Minibinder mutations against bacterial RecO

The target was the bacterial DNA repair protein RecO: MSKTYQATGIILKGMPLGEADRLVTILTSEYGLIQAVVPGARKHKSRLRGRSELFVVNQLLIVKGRSLDKLIQAETLESYPGLSRDLGKLTASQYLAELVLSLALCEQPQIELYELLNEHLRRIEQKATPQTLYPHLAQAVFHLLAIAGVAPQVYQCCLSREPIETNFIDSLWRVGFSFESGGAINLSSDRRQPFQPSDDLKKEIFLNKLNWKLTAVELTLLQQLGQKFLPQAYDIFPMDVAISSIDVAWIKIERILREYAQYHFGRSFRSATLVDTLAPVDF

The starting design was a 68-residue minibinder: ERFRKRLQKEQQKLLRLLRRLWDNSDFYGDDGDDDDFDDFDDEEFNRLKRLMRAYAERVRRMAEAFRL

The predicted pose of the binder on its target:
């Protein structure tokens, strides 16, 4: 006797199966990632055709199968059609789908992940512009890393565990970033830290292992990602910072978070390299 | 004006290509990211990147021209 179950889920991936069907991967709030056959989804008059498309959110009725589950009913709760109308939005959302496919769990509730992904897809669809795509994407990635328990430490030095004090006066000021250490590393010229014995050779070897160095502007922006919503750029800094510098900083931050995620999950995200090809219209 | 319509058409072509490649790719499973069987997909993917980069440059040039 076949068992059926209900799920609430978003389509993250689909591929043709045979002549008339699709095989879809769905992030569900109740069961995490599942795969299901969508019978007849490629037929012109199928009731399930539009409901099996990328990023469509459905209430689903599914029959448990011997090898593959089968979708028998879908009622659409939400969709994000604007994501498919803009190259920036589509590539960014496909990158988020790759990230979620790497970190989501199977056969257990993923309610917070499901809600978080939907929230960020909605933000990208409704609010992203060519000028704001990178901050929206960076925040989405940071939040997804956080829910996976691997967000980088951006407020305290990973080495000393002391808060990092940014220096906007010294244009040569930098902070380090290490994927292995899990975040920011204070590089201030204060060599007189009393908590560590002086060991210049070990410090030099460690500093050579840094993946990135960040300016005060870049670190300050990175420190905003943990908030629910990003503040407006003019509200973040105590002085005027050129818009072009902020835009370049967001591009760099997205790249750092992408490389960080790839390091910790041990895989490449192909769609993220497509994001590289895009630039803000107003540089 | 004509440049804006041409760019919109080119974007639609790239969107269709991007969606087709997404539907045909296998990002995970037994093959892994560096699998030899994905060499054919990698070539189409790299072509898409080149086309998208060219598109982005044309958009940038149009924005510069009309600011002057």
């Amino acid at each position: 006797m076949s068992k059926t179950y209900q799920a609430t889920g978003i389509i993250l991936k689909g591929m043709p199966l045979g002549e008339a069907d699709r095989l879809v991967t769905i992030l569900t709030s109740e069961y995490g990632l599942i795969q299901a056959v969508v019978p007849g989804a490629r037929k012109h008059k199928s009731r399930l055709r539009g409901r099996s498309e990328l990023f469509v959110v459905n209430q689903l009725l599914i029959v448990k199968g011997r090898s593959l589950d089968k979708l028998i009913q879908a009622e659409t709760l939400e969709s994000y059609p604007g994501l498919s109308r803009d190259l920036g939005k589509l590539t960014a959302s496909q990158y988020l789908a790759e990230l979620v496919l790497s970190l989501a769990l199977c056969e257990q509730p993923q309610i917070e992940l499901y809600e978080l992904l939907n929230e960020h897809l909605r933000r990208i669809e409704q609010k992203a512009t060519p000028q704001t795509l990178y901050p929206h994407l960076a925040q989405a990635v940071f939040h997804l890393l956080a829910i996976a328990g691997v967000a980088p430490q951006v407020y305290q030095c990973c080495l000393s565990r002391e808060p990092i004090e940014t220096n906007f006066i010294d244009s040569l000021w930098r902070v380090g970033f290490s994927f292995e250490s899990g975040g920011a590393i204070n590089l201030s010229s204060d060599r007189r830290q009393p908590f560590q014995p002086s060991d210049d050779l070990k410090k030099e070897i460690f500093l050579n292992k840094l993946n990135w160095k960040l300016t005060a502007v870049e670190l300050t922006l990175l420190q905003q990602l943990g908030q629910k919503f990003l503040p407006q750029a003019y509200d973040i800094f105590p002085m005027d910072v050129a818009i072009s510098s902020i835009d370049v900083a967001w591009i760099k931050i997205e790249r750092i978070l992408r490389e960080y995620a790839q390091y910790h999950f041990g895989r490449s995200f192909r769609s993220a390299t497509l994001v590289d090809t895009l630039a803000p219209v107003d540089f | 004006e004509r440049f804006r319509k041409r760019l919109q058409k080119e974007q639609q072509k790239l969107l269709r290509l991007l969606r087709r490649l997404w539907d045909n790719s296998d990002f995970y499973g037994d093959d892994g990211d560096d699998d030899d069987f994905d060499d054919f997909d990698d070539e189409e993917f790299n072509r898409l990147k080149r086309l998208m980069r060219a598109y982005a440059e044309r958009v940038r040039r149009m924005a510069e021209a009309f600011r002057l």

The binder set two helices and their connecting loop against the target. Its first helix covered target residues Ser84 to Glu98, its loop reached target Lys13 and Leu101, and its second helix ran mainly along target Arg270 to Leu278. Nothing was measured in a laboratory; structures and outcomes alike were computed. Mutations name binder residues, and the parent sequence is the best design at each point.

Trial 1 made Leu18Trp/Phe27Leu. Leu18 lay against target Leu90 and Gln94, and Phe27 against target Lys13 and Glu98. The pair was predicted to be very harmful. Trp18 added target Thr91, Leu274 and a hydrogen bond to Gln94, but Leu27 only grazed target Arg270, and binder Trp22 lost target Ala97. The bulkier ring may have displaced its neighbors, or the loop may have needed its aromatic.

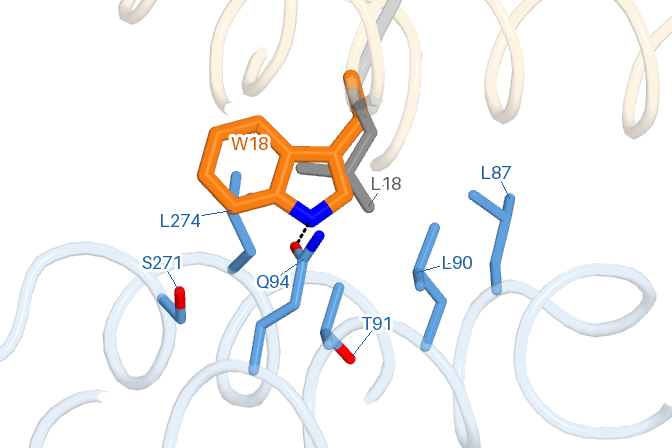
Leu18Trp near target Leu90, Thr91 and Gln94, with the old side chain gray, the new one orange and target residues blue. In every panel, a dashed line is a polar contact in that particular model; the text counts only contacts that most of the models share.

Trial 2 tried Leu15Trp/Trp22Met. Leu15 nestled among target residues 84–87 and Leu90, while Trp22 met target Leu54, Gln94, Ala97 and Glu98. The variant ranked far lower and could not be placed reliably. Crowding at 15 or losing the broad ring at 22 could each explain that.

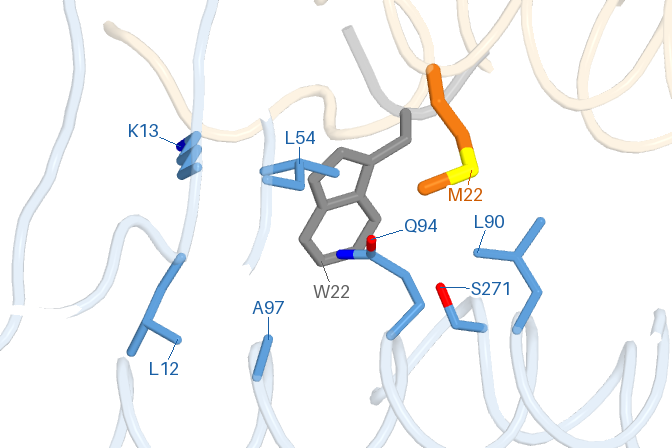
Trp22Met with target Leu54, Gln94 and Ala97.

Trial 3 introduced Ser25Gly/Val59Ala. Ser25, in the loop, made a backbone hydrogen bond to target Lys13; Val59, in the second helix, had no consistent contact. This variant came out ahead in the prediction and became the parent sequence. Gly25 only brushed target Gly14, Ala59 stayed clear, and binder Phe27 moved from target Lys13 and Glu98 to Ser271 and Leu274. Glycine's flexibility may have let the loop resettle, though alanine also suits a helix better than valine.

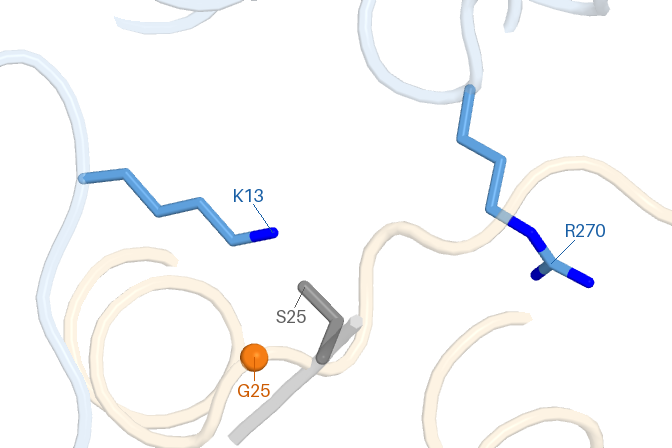
Ser25Gly with target Lys13 and Arg270.

Trial 4 tested Leu15Phe/Asp23Ser, both in the first helix. Leu15 occupied the patch around target Leu87 and Leu90, and Asp23 formed a salt bridge with target Arg22. Predicted affinity was much lower. Phe15 kept leucine's partners, but Ser23 lost the bridge and binder Gln11 lost its hydrogen bond to the backbone of target Leu87. The missing charge, a ring nudging the helix, or both may have been responsible.

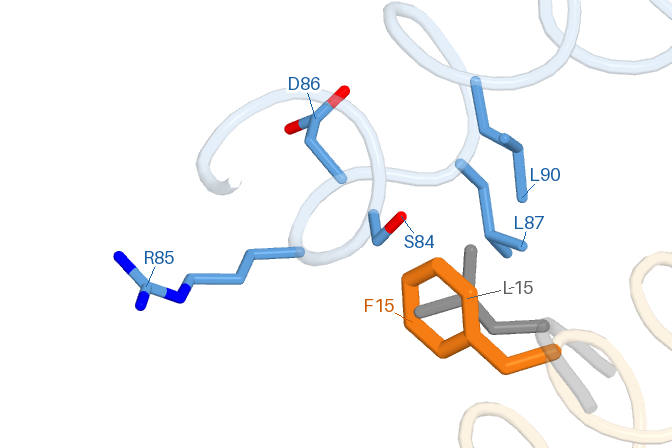
Leu15Phe with target Ser84, Leu87 and Leu90.

Trial 5 combined Asn24Ser/Lys49Met/Tyr55Pro. Asn24 skimmed target Pro16, Lys49 lay along target Thr273, Leu274 and Thr277, and Tyr55 touched target Leu87. The combination fell far behind in the prediction, with no dependable bound structure. Proline was the likeliest cause, since it interrupts a helix's backbone hydrogen bonds.

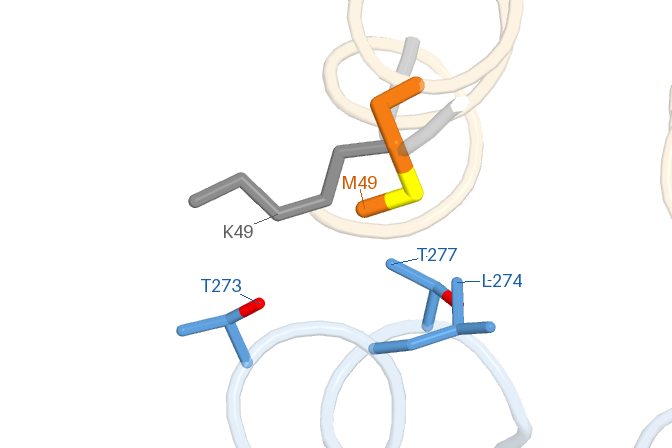
Lys49Met with target Thr273, Leu274 and Thr277.

Trial 6 made Gln11Lys/Trp22Thr. Gln11 hydrogen-bonded to the backbone of target Leu87, and Trp22 to that of target Leu12 while covering its usual patch. These mutations were predicted to weaken binding greatly. Lys11 still touched Leu87 but without the bond. Thr22 hydrogen-bonded to target Gln94 yet lost Leu12, Ala97 and Glu98, suggesting that a small side chain could not fill tryptophan's place.

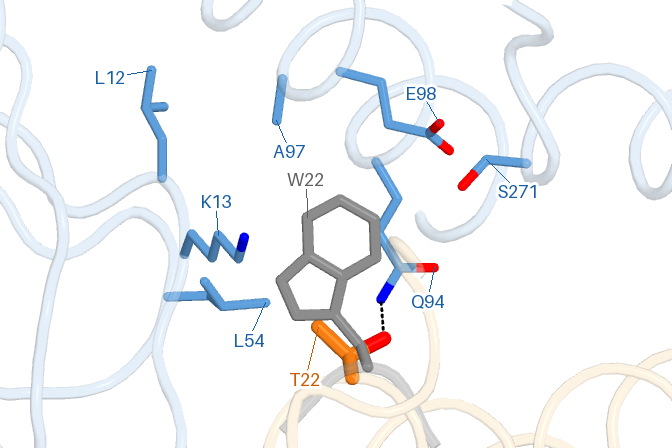
Trp22Thr with target Leu54, Gln94, Ala97 and Glu98.

Trial 7 replaced three arginines through Arg19Lys/Arg53Asn/Arg60Leu. Arg19 paired with target Glu53 and touched Leu90, Arg53 rested on target Thr277, and Arg60 hydrogen-bonded to the backbone of target Leu278. The result ranked well below the parent sequence. Asn53 kept Thr277, but Lys19 lost the salt bridge and Leu60 had no lasting contact. New contacts with target Phe283 apparently did not offset these losses and looser packing around target Leu274 and Leu278.

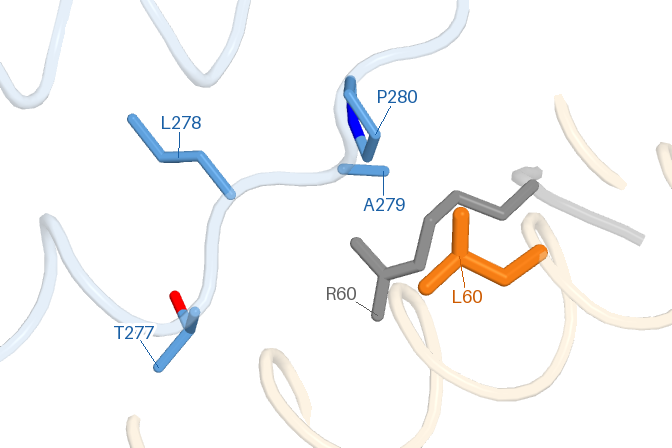
Arg60Leu with target Leu278 and Pro280.

Trial 8 brought together Gln11Arg/Asp23Asn/Phe45Tyr. Gln11 and Asp23 held their polar links to target Leu87 and Arg22, and Phe45 sat against target Arg270 and Leu274. The set was predicted to be strongly harmful. Tyr45 retained both partners, whereas Arg11 lost the hydrogen bond and neutral Asn23 the salt bridge, making those two the more plausible causes.

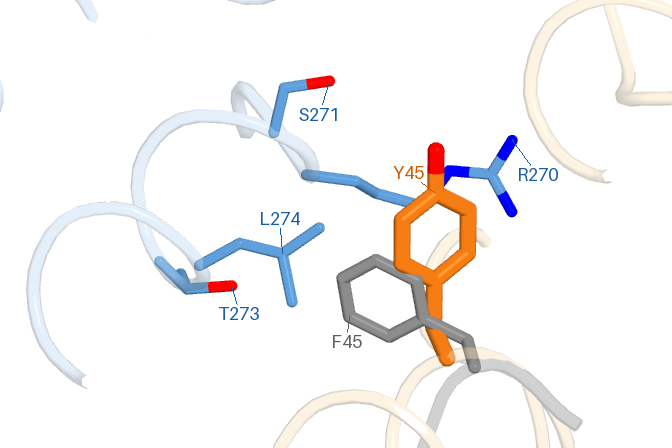
Phe45Tyr with target Arg270 and Leu274.

Trial 9 changed the second helix with Met52Gly/Arg53Tyr. Met52 spanned target Leu87, Thr91, Leu274 and Leu278, and Arg53 touched target Thr277. Predicted affinity dropped steeply, and no trustworthy placement emerged. Glycine probably left a hydrophobic gap and loosened the helix, although the tyrosine may have contributed.

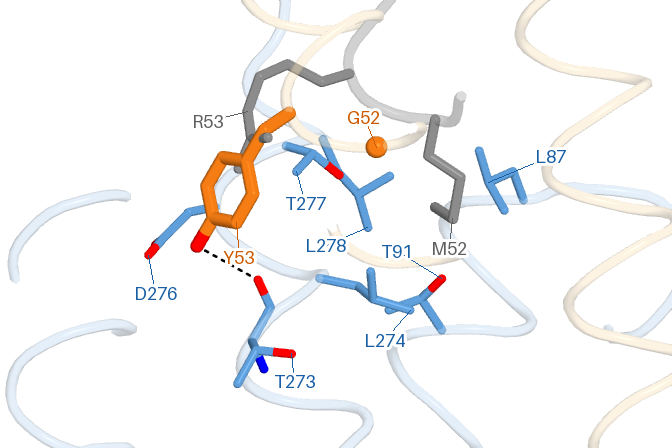
Met52Gly/Arg53Tyr with target Leu87, Thr91, Leu274 and Thr277.

Trial 10 tried Leu18Tyr/Arg19Tyr/Arg60Asp. Leu18 touched target Leu90, Thr91 and Gln94, while the arginines bonded to target Glu53 and the Leu278 backbone. This design came out far behind in the prediction. Tyr18 additionally reached target Leu274, but Tyr19 could not keep the salt bridge and Asp60 lost steady contact. As in trial 1, a larger ring at 18 may have been a poor fit despite touching more.

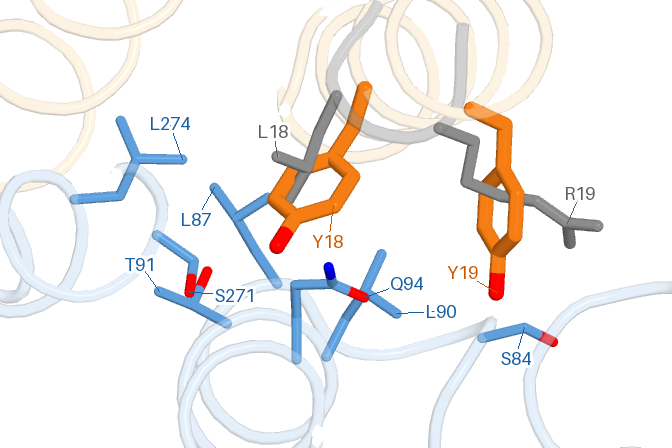
Leu18Tyr/Arg19Tyr with target Ser84, Leu90 and Gln94.

Trial 11 altered three aromatics through Tyr28Phe/Phe45Tyr/Tyr55His. Tyr28 only grazed target Arg270, Phe45 lay against target Arg270 and Leu274, and Tyr55 touched target Leu87. The trio was predicted to strengthen binding and became the parent sequence. Phe28 settled against target Lys13 and Leu101, a spot that may suit a ring without a hydroxyl. Tyr45 added a hydrogen bond to the backbone of target Arg270. His55 turned to target Phe283, as did binder Arg4, Leu7 and Gln8, while contacts with target Leu278 were lost. No mutation could be credited alone, but Phe45Tyr's presence here suggested that its companions caused the drop in trial 8.

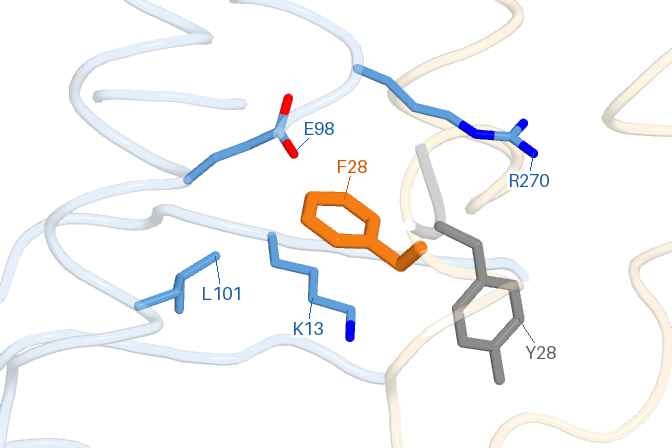
Tyr28Phe with target Lys13, Leu101 and Arg270.

Trial 12 tested Asp42Lys/Ala56Gly/Met62Tyr. Asp42 formed a salt bridge with target Arg270, Ala56 touched target Ala279, and Met62 met target Phe283. The variant ranked much lower, and its position on the target was uncertain. Lysine may have been repelled by Arg270, and glycine may have destabilized the helix.

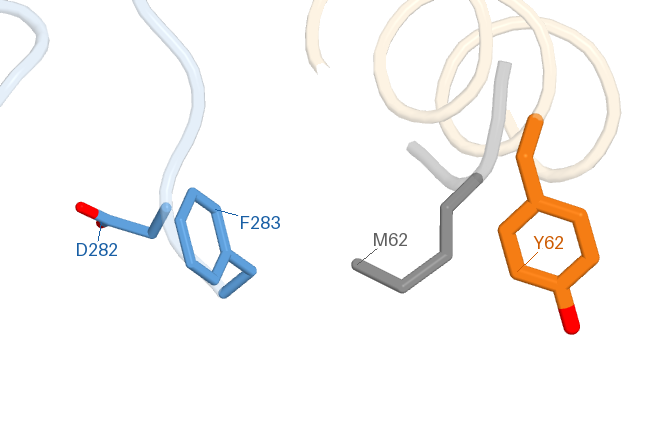
Met62Tyr near target Asp282 and Phe283, with the variant laid onto the parent's pose.

Trial 13 made Arg53Ala/Glu57Arg/Ala59Val. Arg53 touched target Thr277, Glu57 had no regular partner, and Ala59 now met target Phe283. Predicted affinity was lower, though not drastically. Ala53 kept Thr277, Arg57 stayed clear, and Val59 added target Ala279. However, binder His55 lost target Phe283, and binder Asp31 lost its salt bridge with target Arg267. Valine may have crowded the Phe283 site, consistent with trial 3.

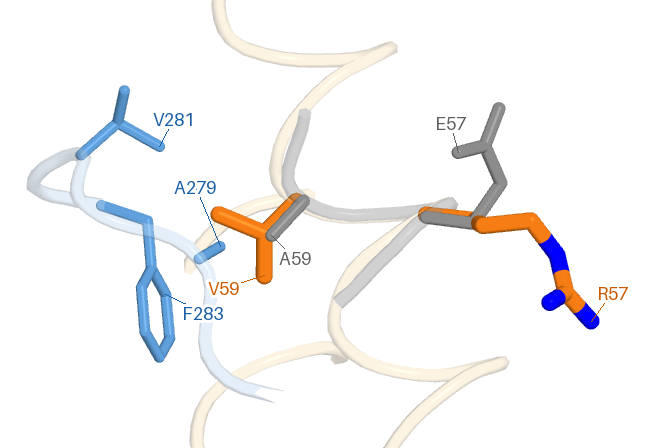
Ala59Val/Glu57Arg with target Ala279, Val281 and Phe283.

Trial 14 paired Arg53Ala/Arg60Val. Arg53 rested on target Thr277, and Arg60 by now only skimmed target Val281. The pair was predicted to weaken binding sharply. The binder adopted a different pose, with Val60 against Thr277 and Ala53 just reaching target Arg270. The milder result with Arg53Ala in trial 13 cast suspicion on Val60, but Arg60's slight contact did not explain so large an effect.

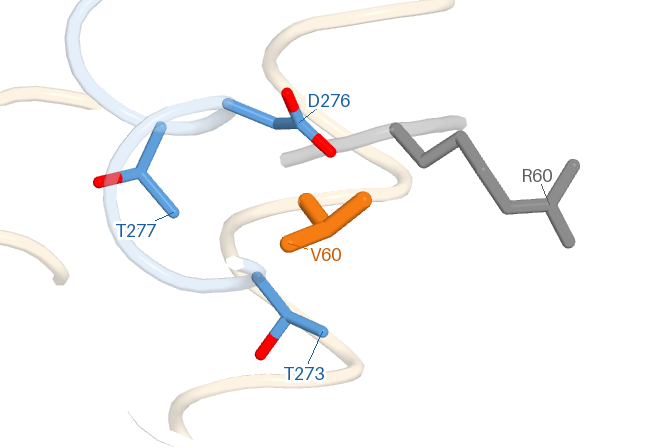
Arg60Val near target Thr273, Asp276 and Thr277, with the parent laid onto the variant's pose.

The best design came from trial 11 and carried Ser25Gly/Tyr28Phe/Phe45Tyr/Tyr55His/Val59Ala. It ranked higher than the start, with a confidently predicted interface.

Its sequence was: ERFRKRLQKEQQKLLRLLRRLWDNGDFFGDDGDDDDFDDFDDEEYNRLKRLMRAHAERARRMAEAFRL

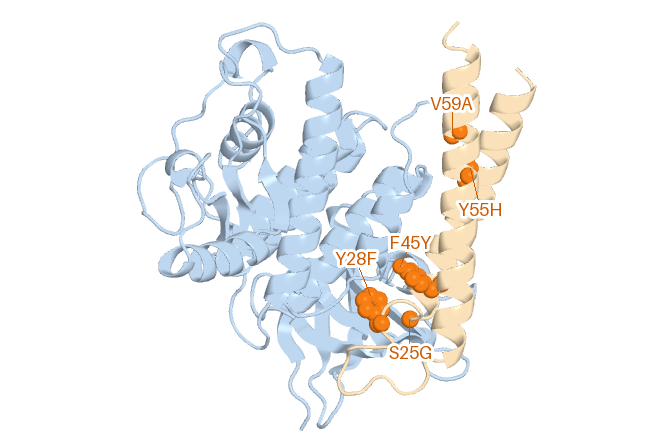
The final complex, with the target pale blue, the binder pale orange and side chains differing from the start as orange spheres.

Because mutations always came in groups, each positional preference remained an inference. On the binder's first helix, the predictions favored Gln11 bonding to the backbone of target Leu87, leucines at 15 and 18 against target Leu90, and a broad Trp22 over target Leu54, Gln94 and Ala97. In the loop, they favored flexible Gly25 and phenylalanines at 27 and 28, facing target Leu274 and Leu101 respectively. On the second helix, they favored Tyr45 and hydrophobic Met52 against target Leu274, with His55 and a small Ala59 beside target Phe283. Aspartates at binder positions 23, 31 and 42 suited target Arg22, Arg267 and Arg270.

The predictions disfavored variants with aromatics at 15 or 18, smaller residues at 22, basic residues at 11, glycine or proline within the second helix, or replacements for Asp23, Asp42, Arg19 or Arg60.